Engineer: What is the target?

Analyst: It is a DUF4176 domain-containing protein from Eubacteriales, possibly just one domain of it. The site combines short strand segments, neighboring loops and the edge of a helix.

Engineer: The target sequence is: MKKYLPLGSIVLLKNGTKRVMIYGRKQLQMGTDKEWDYIACLYPEGNISEEYMYLFNHDQIDKVFFVGYQDEDEKNFLEKYLLVSKDNNTPDPVSEFL

The starting binder, a nanobody, is: QVQLVETGGGLVQTGGSLRLSCKASGRTSSLSTVGWFRQAPGKERDFVAKIITRDDSTTYADSVKGRFTISRDNASNMVYLLMNNLKPEDTAVYYCAAINYMLVDDEDADNYSYWGQGTQVTVSS

The two are predicted to dock like this:
Amino acid sequence: MKKYLPLGSIVLLKNGTKRVMIYGRKQLQMGTDKEWDYIACLYPEGNISEEYMYLFNHDQIDKVFFVGYQDEDEKNFLEKYLLVSKDNNTPDPVSEFL
Amino acid sequence: QVQLVETGGGLVQTGGSLRLSCKASGRTSSLSTVGWFRQAPGKERDFVAKIITRDDSTTYADSVKGRFTISRDNASNMVYLLMNNLKPEDTAVYYCAAINYMLVDDEDADNYSYWGQGTQVTVSS
């Protein structure tokens, strides 16, 4: 089963020396057709510029320092959109939340 | 929307040197990593070297460490690969590549967004 940490989670990546904070999930890499589990910025600096955006998958996390905020909205989004297979019958998660 | 163009390839004798250049144009300020890859006939693209634009830190494949040097001139949007003590096994098409993300696996060619056309390096024995 695919697993997604909530937004705001703070992790250390394999080969990393600085912690990062997750601010997006199921993220397309611009210029490719690759999809990543997470996009993150440096912690505690934040998303200060575009060249410090981190893309990674769940299996590249070395340690979780903080699990982000979880409420019913986060749970419902996870179940409806992030854990669902990519098939033609799956609603577009962006269109529901725009 | 970044374009990369390599120059400087050619034919060289074993033990010789070449300097490859990569000119970046377009929205280059967002690039996080510039790398060099090479592909010998019938082989996969192999990682050669990378430079991180934030701090100019460099990493090299074991097969080129001590012989190759990657460097960057931000003012001219140029990245260089100085190749010294060349060997026949260095013969390949060399590609400049770039990404605008920090990745754990930034030595995997499949993770790079932008690519040059390649430049041939041939090392004669």

Where do they meet?

Analyst: All structures and binding effects here are computed estimates, with no experimental test behind them. Numbering runs sequentially along each chain, without an antibody scheme. The binder's CDR3 loop dominates: Met102 pairs its backbone with target Met53 and Leu55, flanked by Tyr101 and Leu103. CDR1 meets target Glu50 and Glu51, and CDR2 rests against target Tyr52.

Engineer: Each step mutates the best design so far and is judged against it. Rate Y112N in CDR3: helps, hurts, or neutral?

Analyst: It is predicted to hurt. Binder Tyr112 only grazes target Thr32, yet with asparagine the binder cannot be placed reliably. That faint contact hardly explains the loss; perhaps the ring supports the loop.

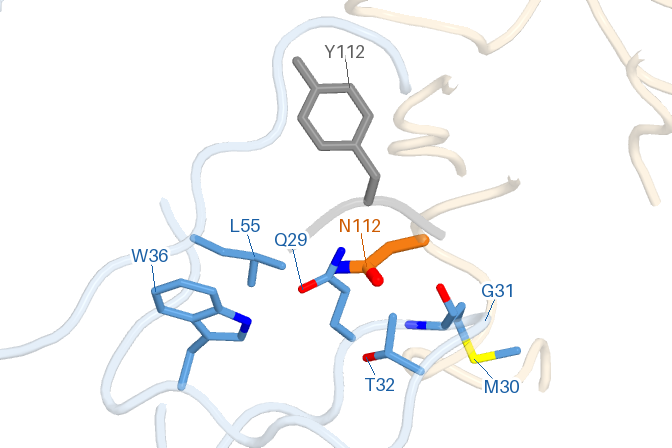
Y112N laid onto the earlier pose near target Gln29, Thr32 and Trp36, with the old side chain gray, the new one orange and target residues blue. The close-ups each come from a single predicted structure, whose polar contacts are dashed; the text counts only contacts that most of the models share.

Engineer: Would the binder bind better or worse after Y101F?

Analyst: Worse, the prediction says. Tyr101 lies against target Gln29, Met53 and Leu55 and hydrogen-bonds to the backbone of target Met30. Phenylalanine leaves the pose uncertain. Only the hydroxyl is removed, so it probably helps anchor the ring.

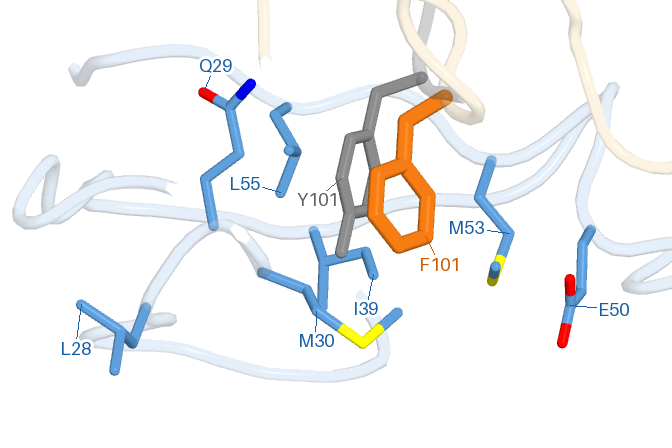
Y101F with target Gln29, Met30, Met53 and Leu55.

Engineer: Rate M102I as a modification to binding.

Analyst: Beneficial, by prediction, so it is kept. Isoleucine preserves the backbone hydrogen bonds to target Met53 and Leu55 and the packing against Tyr54, while adding target Tyr52. It branches at the beta carbon, next to the backbone, which may favor the extended shape needed for strand pairing.

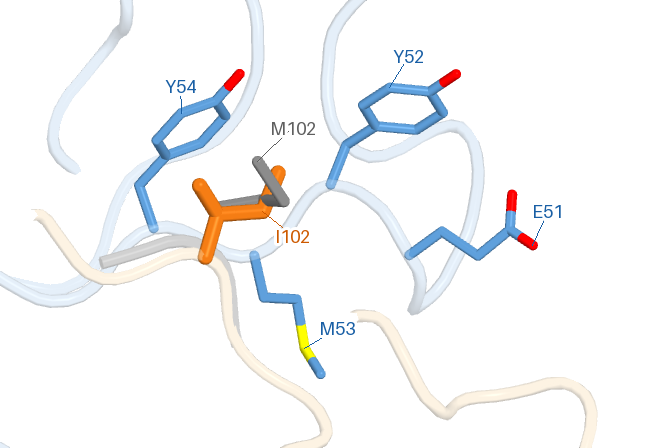
M102I with target Tyr52, Met53 and Tyr54.

Engineer: Compared with the best design so far, does L103T improve binding?

Analyst: No, predicted binding declines sharply. Leu103 sits against target Trp36 and Leu55, and threonine yields no dependable pose. A small, polar side chain presumably covers this hydrophobic patch poorly.

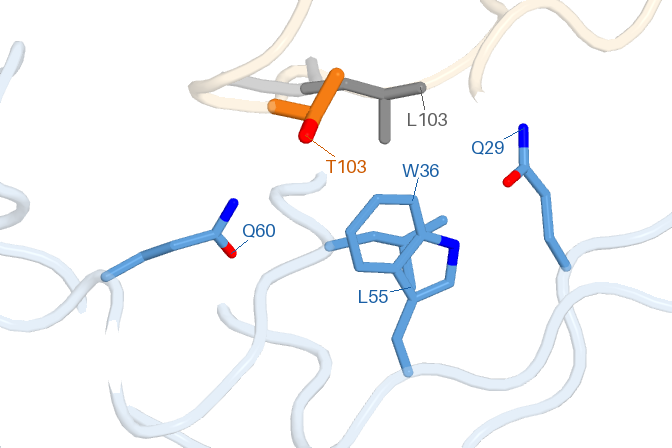
L103T with target Trp36 and Leu55.

Engineer: Rate R27H in CDR1 together with L103I: helps, hurts, or neutral?

Analyst: The pair helps in the model, and both carry forward. His27 replaces arginine's salt bridge to target Glu50 with a hydrogen bond and packing. Ile103 stays hydrophobic and keeps target Trp36 and Leu55, while binder Val104 loosens from target Gln60. Neither mutation can be credited separately.

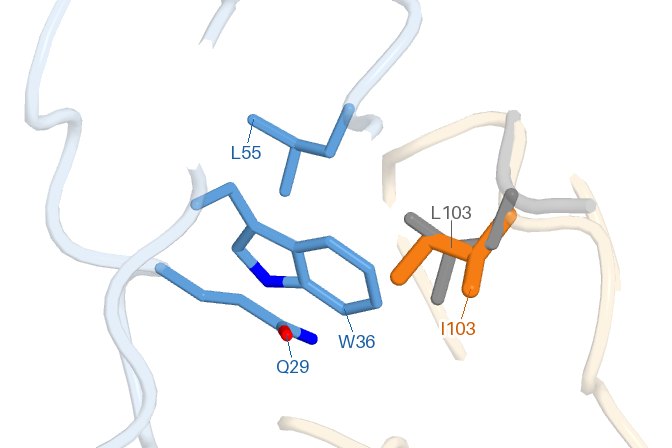
L103I with target Gln29, Trp36 and Leu55.

Engineer: Would binding be better or worse after I102M?

Analyst: Much worse, as computed. Going back to methionine retains the backbone pairing and target Tyr54 but gives up target Tyr52, reinforcing the case for isoleucine.

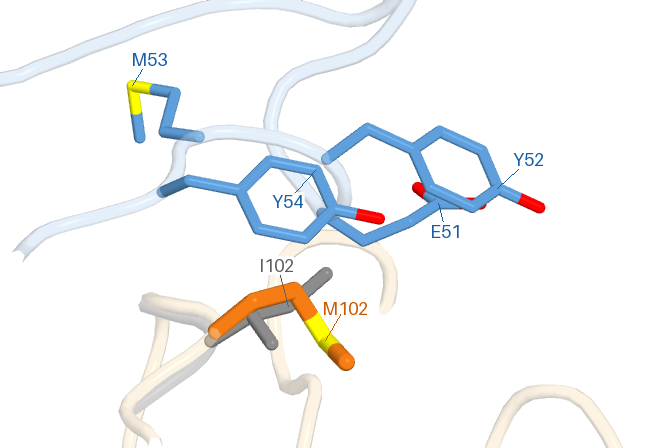
I102M with target Tyr52, Met53 and Tyr54.

Engineer: How do you rate I102L with V104S?

Analyst: Very harmful, the model suggests, and the pose becomes unclear. Leucine moves the branch outward at the position facing target Tyr52 and Tyr54, while serine replaces a hydrophobic valine that skims target Gln60. Either could be responsible.

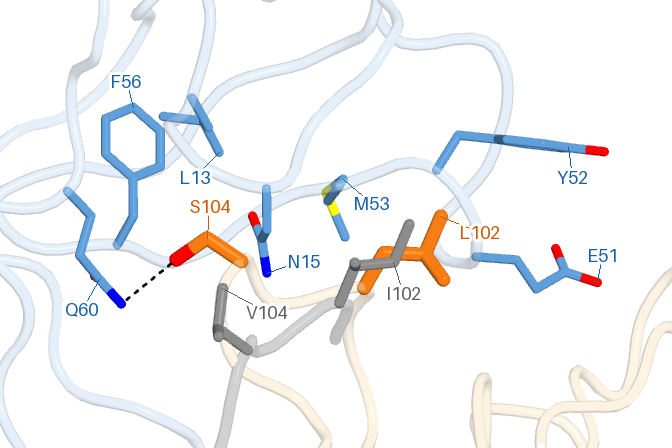
I102L and V104S with target Leu13, Tyr52, Met53 and Gln60.

Engineer: Does D110S plus N111R improve on the best design so far?

Analyst: No, expected binding drops steeply. Binder Asn111 hydrogen-bonds to target Lys34. Arginine still packs against Lys34 and Trp36 and keeps the backbone bond to target Gln29, but puts positive charge beside that lysine, just as Ser110 removes a nearby negative one. Repulsion is a plausible cause. Binder Ser113 also loses its bond to Gln29, although Val104 regains target Gln60.

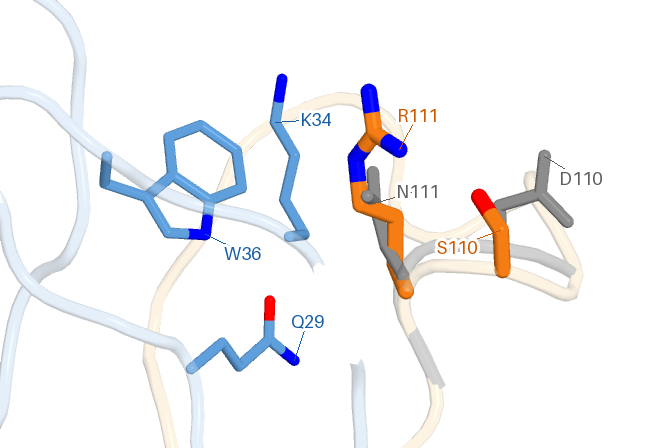
N111R and D110S with target Gln29, Lys34 and Trp36.

Engineer: Rate I99L with D108Y: helps, hurts, or neutral?

Analyst: They hurt, according to the prediction. Binder position 99 brushes target Gln29 either way. Asp108 lightly touches target Lys34, whereas tyrosine finds no consistent partner. Losing an acid near the lysine may matter, but these weak contacts settle little.

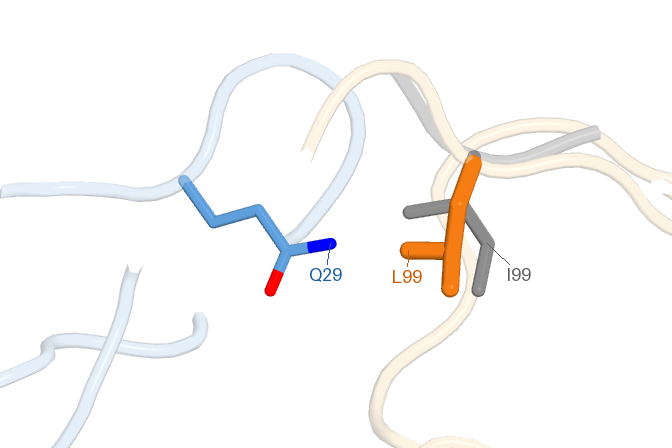
I99L with target Gln29.

Engineer: Better or worse after N100R and Y112A?

Analyst: Far worse in the model, with no trustworthy placement. Binder Asn100 makes only glancing contact with target Glu50 and Met53, and Tyr112 with target Thr32. A bulky arginine or the missing ring could disturb CDR3, but the contacts cannot tell us which.

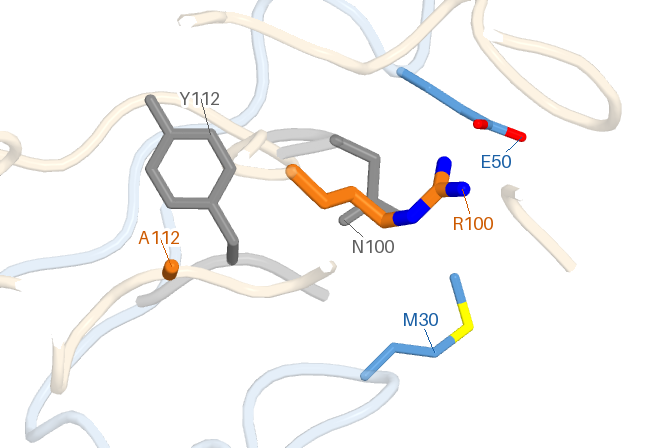
N100R and Y112A with target Met30 and Glu50.

Engineer: Rate S32T in CDR1 as a modification.

Analyst: Predicted to be beneficial, and it is retained. Binder Ser32 has no stable contact by this stage, whereas threonine packs against target Glu51. The added methyl likely fills a small gap while preserving the hydroxyl.

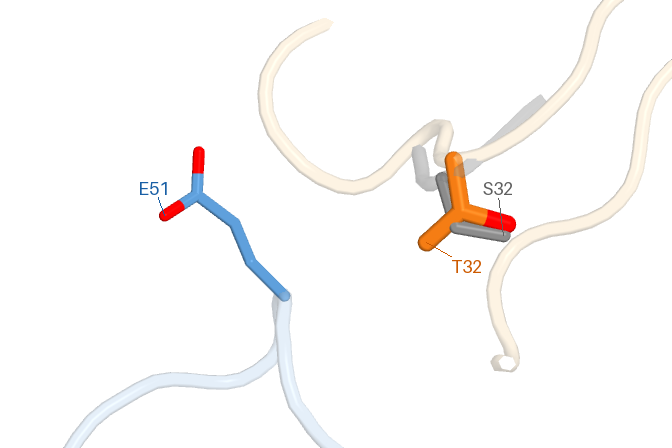
S32T with target Glu51.

Engineer: Does Y101R with Y112H bind better than the best design so far?

Analyst: No, computed binding falls a long way and the pose is unresolved. Binder Tyr101 now packs against target Ile39 as well as Gln29, Met53 and Leu55, a largely nonpolar setting that probably suits arginine badly. Replacing Tyr112, at the fringe of target Gln29 and Thr32, may contribute too.

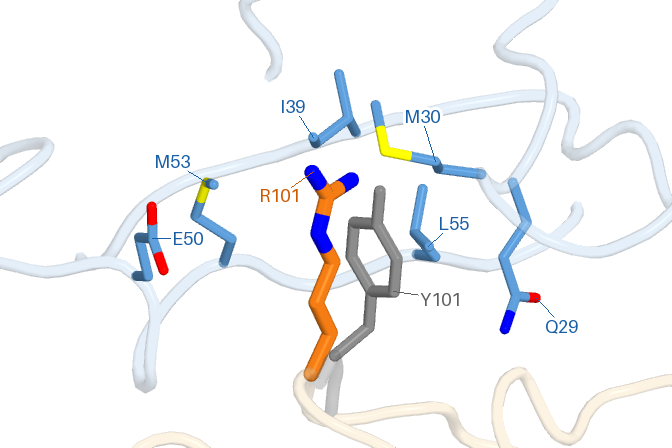
Y101R with target Gln29, Ile39, Met53 and Leu55.

Engineer: Rate Y101W: helps, hurts, or neutral?

Analyst: It is expected to hurt badly, leaving no convincing pose. Tryptophan is aromatic but larger, and lacks the hydroxyl for reaching target Met30's backbone. Together with phenylalanine, this suggests the site wants both tyrosine's shape and its polar tip.

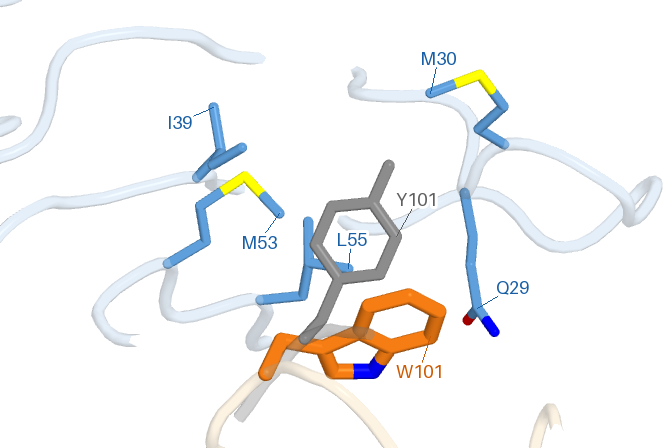
Y101W with target Met30, Ile39, Met53 and Leu55.

Engineer: Would the binder do better or worse after S29G in CDR1?

Analyst: Neither; predicted binding is similar, so serine stays. It only skirts target Glu50 and Glu51, and glycine still brushes Glu51, so there seems little to lose.

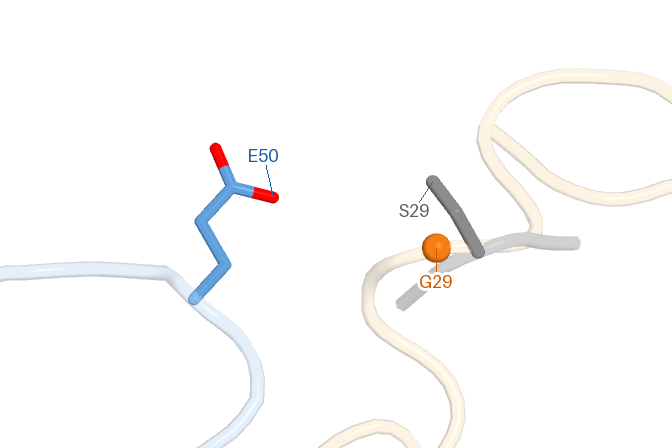
S29G with target Glu50.

Engineer: How do you rate V104H with Y112N?

Analyst: Strongly harmful in the prediction, with no settled pose. Binder Val104 just reaches target Gln60, and histidine may be too bulky there. However, Y112N was already unfavorable alone, so histidine's share is unclear.

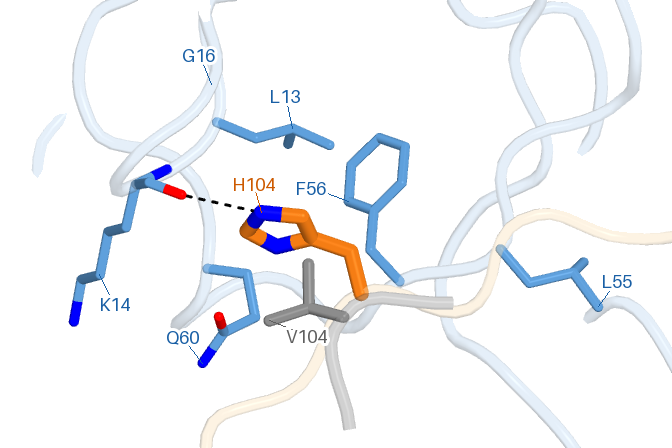
V104H with target Leu13, Leu55 and Gln60.

Engineer: Does I102H improve on the best design so far?

Analyst: No, modeled binding declines. Histidine keeps the backbone pairing and both target tyrosines, and even adds packing against target Met53 and a hydrogen bond to target Glu51's backbone. More contacts need not mean a better design: burying a polar ring or losing the beta branch may cost more than they return.

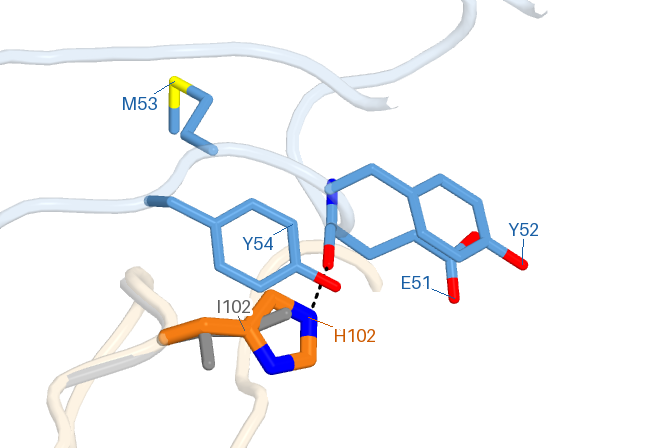
I102H with target Glu51, Tyr52, Met53 and Tyr54.

Engineer: Rate S29T: helps, hurts, or neutral?

Analyst: Neutral, as modeled, and it is not adopted. Threonine grazes target Glu51 and loses serine's faint touch on Glu50. Its methyl apparently finds nothing useful to fill.

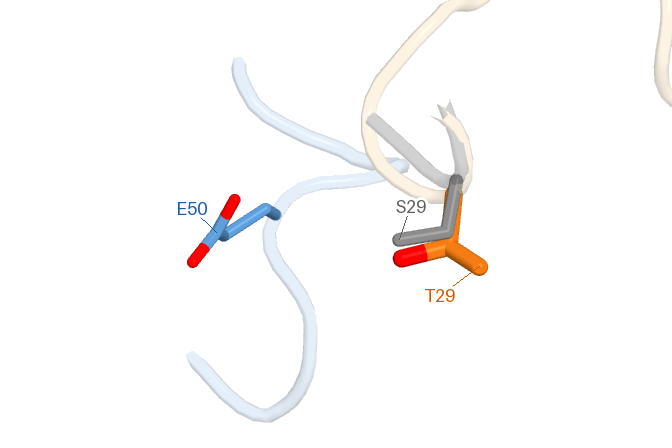
S29T with target Glu50.

Engineer: Would binding be better or worse after S113A in CDR3?

Analyst: Better, by prediction, so it is kept. Serine's hydrogen bonds to target Gln29 and the Met30 backbone give way to alanine packing against target Gly31. Meanwhile, binder Asn100 gains a bond to that Met30 backbone, and binder Ser29 gains one to target Glu50. The smaller side chain may let the interface settle differently.

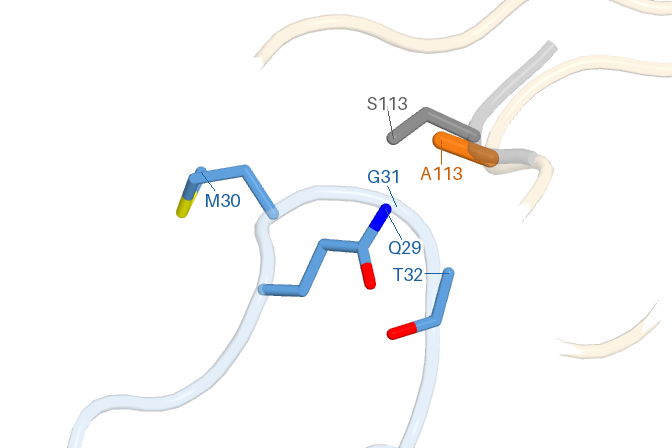
S113A with target Gln29, Met30 and Gly31.

Engineer: On this background, how do you rate S29G?

Analyst: Neutral, the model indicates, and serine remains. Glycine trades the new hydrogen bond to target Glu50 for light contact with Glu50 and Glu51. That bond evidently adds little, perhaps because water serves the glutamate equally well.

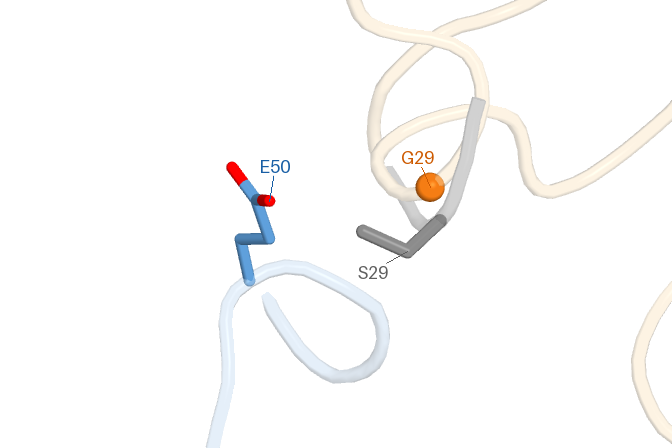
S29G with target Glu50.

Engineer: Which design is best overall?

Analyst: The one carrying R27H, S32T, M102I, L103I and S113A. It has a confidently modeled interface and is predicted to bind far better than the start.

Its sequence is: QVQLVETGGGLVQTGGSLRLSCKASGHTSSLTTVGWFRQAPGKERDFVAKIITRDDSTTYADSVKGRFTISRDNASNMVYLLMNNLKPEDTAVYYCAAINYIIVDDEDADNYAYWGQGTQVTVSS

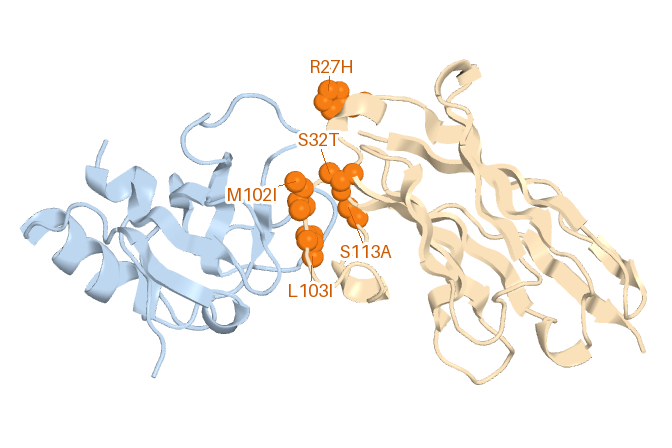
The final complex, with the target pale blue, the binder pale orange and side chains that differ from the start as orange spheres.

Engineer: What does this target want from a binder?

Analyst: The predictions favor a CDR3 that pairs its backbone with target Met53 and Leu55, centered on three binder residues. Position 101 wants tyrosine against target Gln29, Ile39, Met53 and Leu55, although its bond to Met30 does not persist in the final model. Position 102 wants isoleucine against target Tyr52 and Tyr54. Position 103 wants a hydrophobe such as isoleucine or leucine against target Trp36 and Leu55.

Around that core, they favor binder Asn100 and Asn111 for hydrogen bonds to the target loop spanning Gln29 to Lys34, a small Ala113 against target Gly31, and binder Thr32 against target Glu51. Binder His27 suits target Glu50, though its separate benefit is unknown, and binder position 29 tolerates serine, glycine or threonine.

The predictions discourage replacing binder Tyr101 or Ile102, putting a small polar residue at 103 and, more tentatively, adding positive charge near target Lys34. They also favor keeping binder Tyr112: it hardly meets the target, yet every variant lacking it fares worse.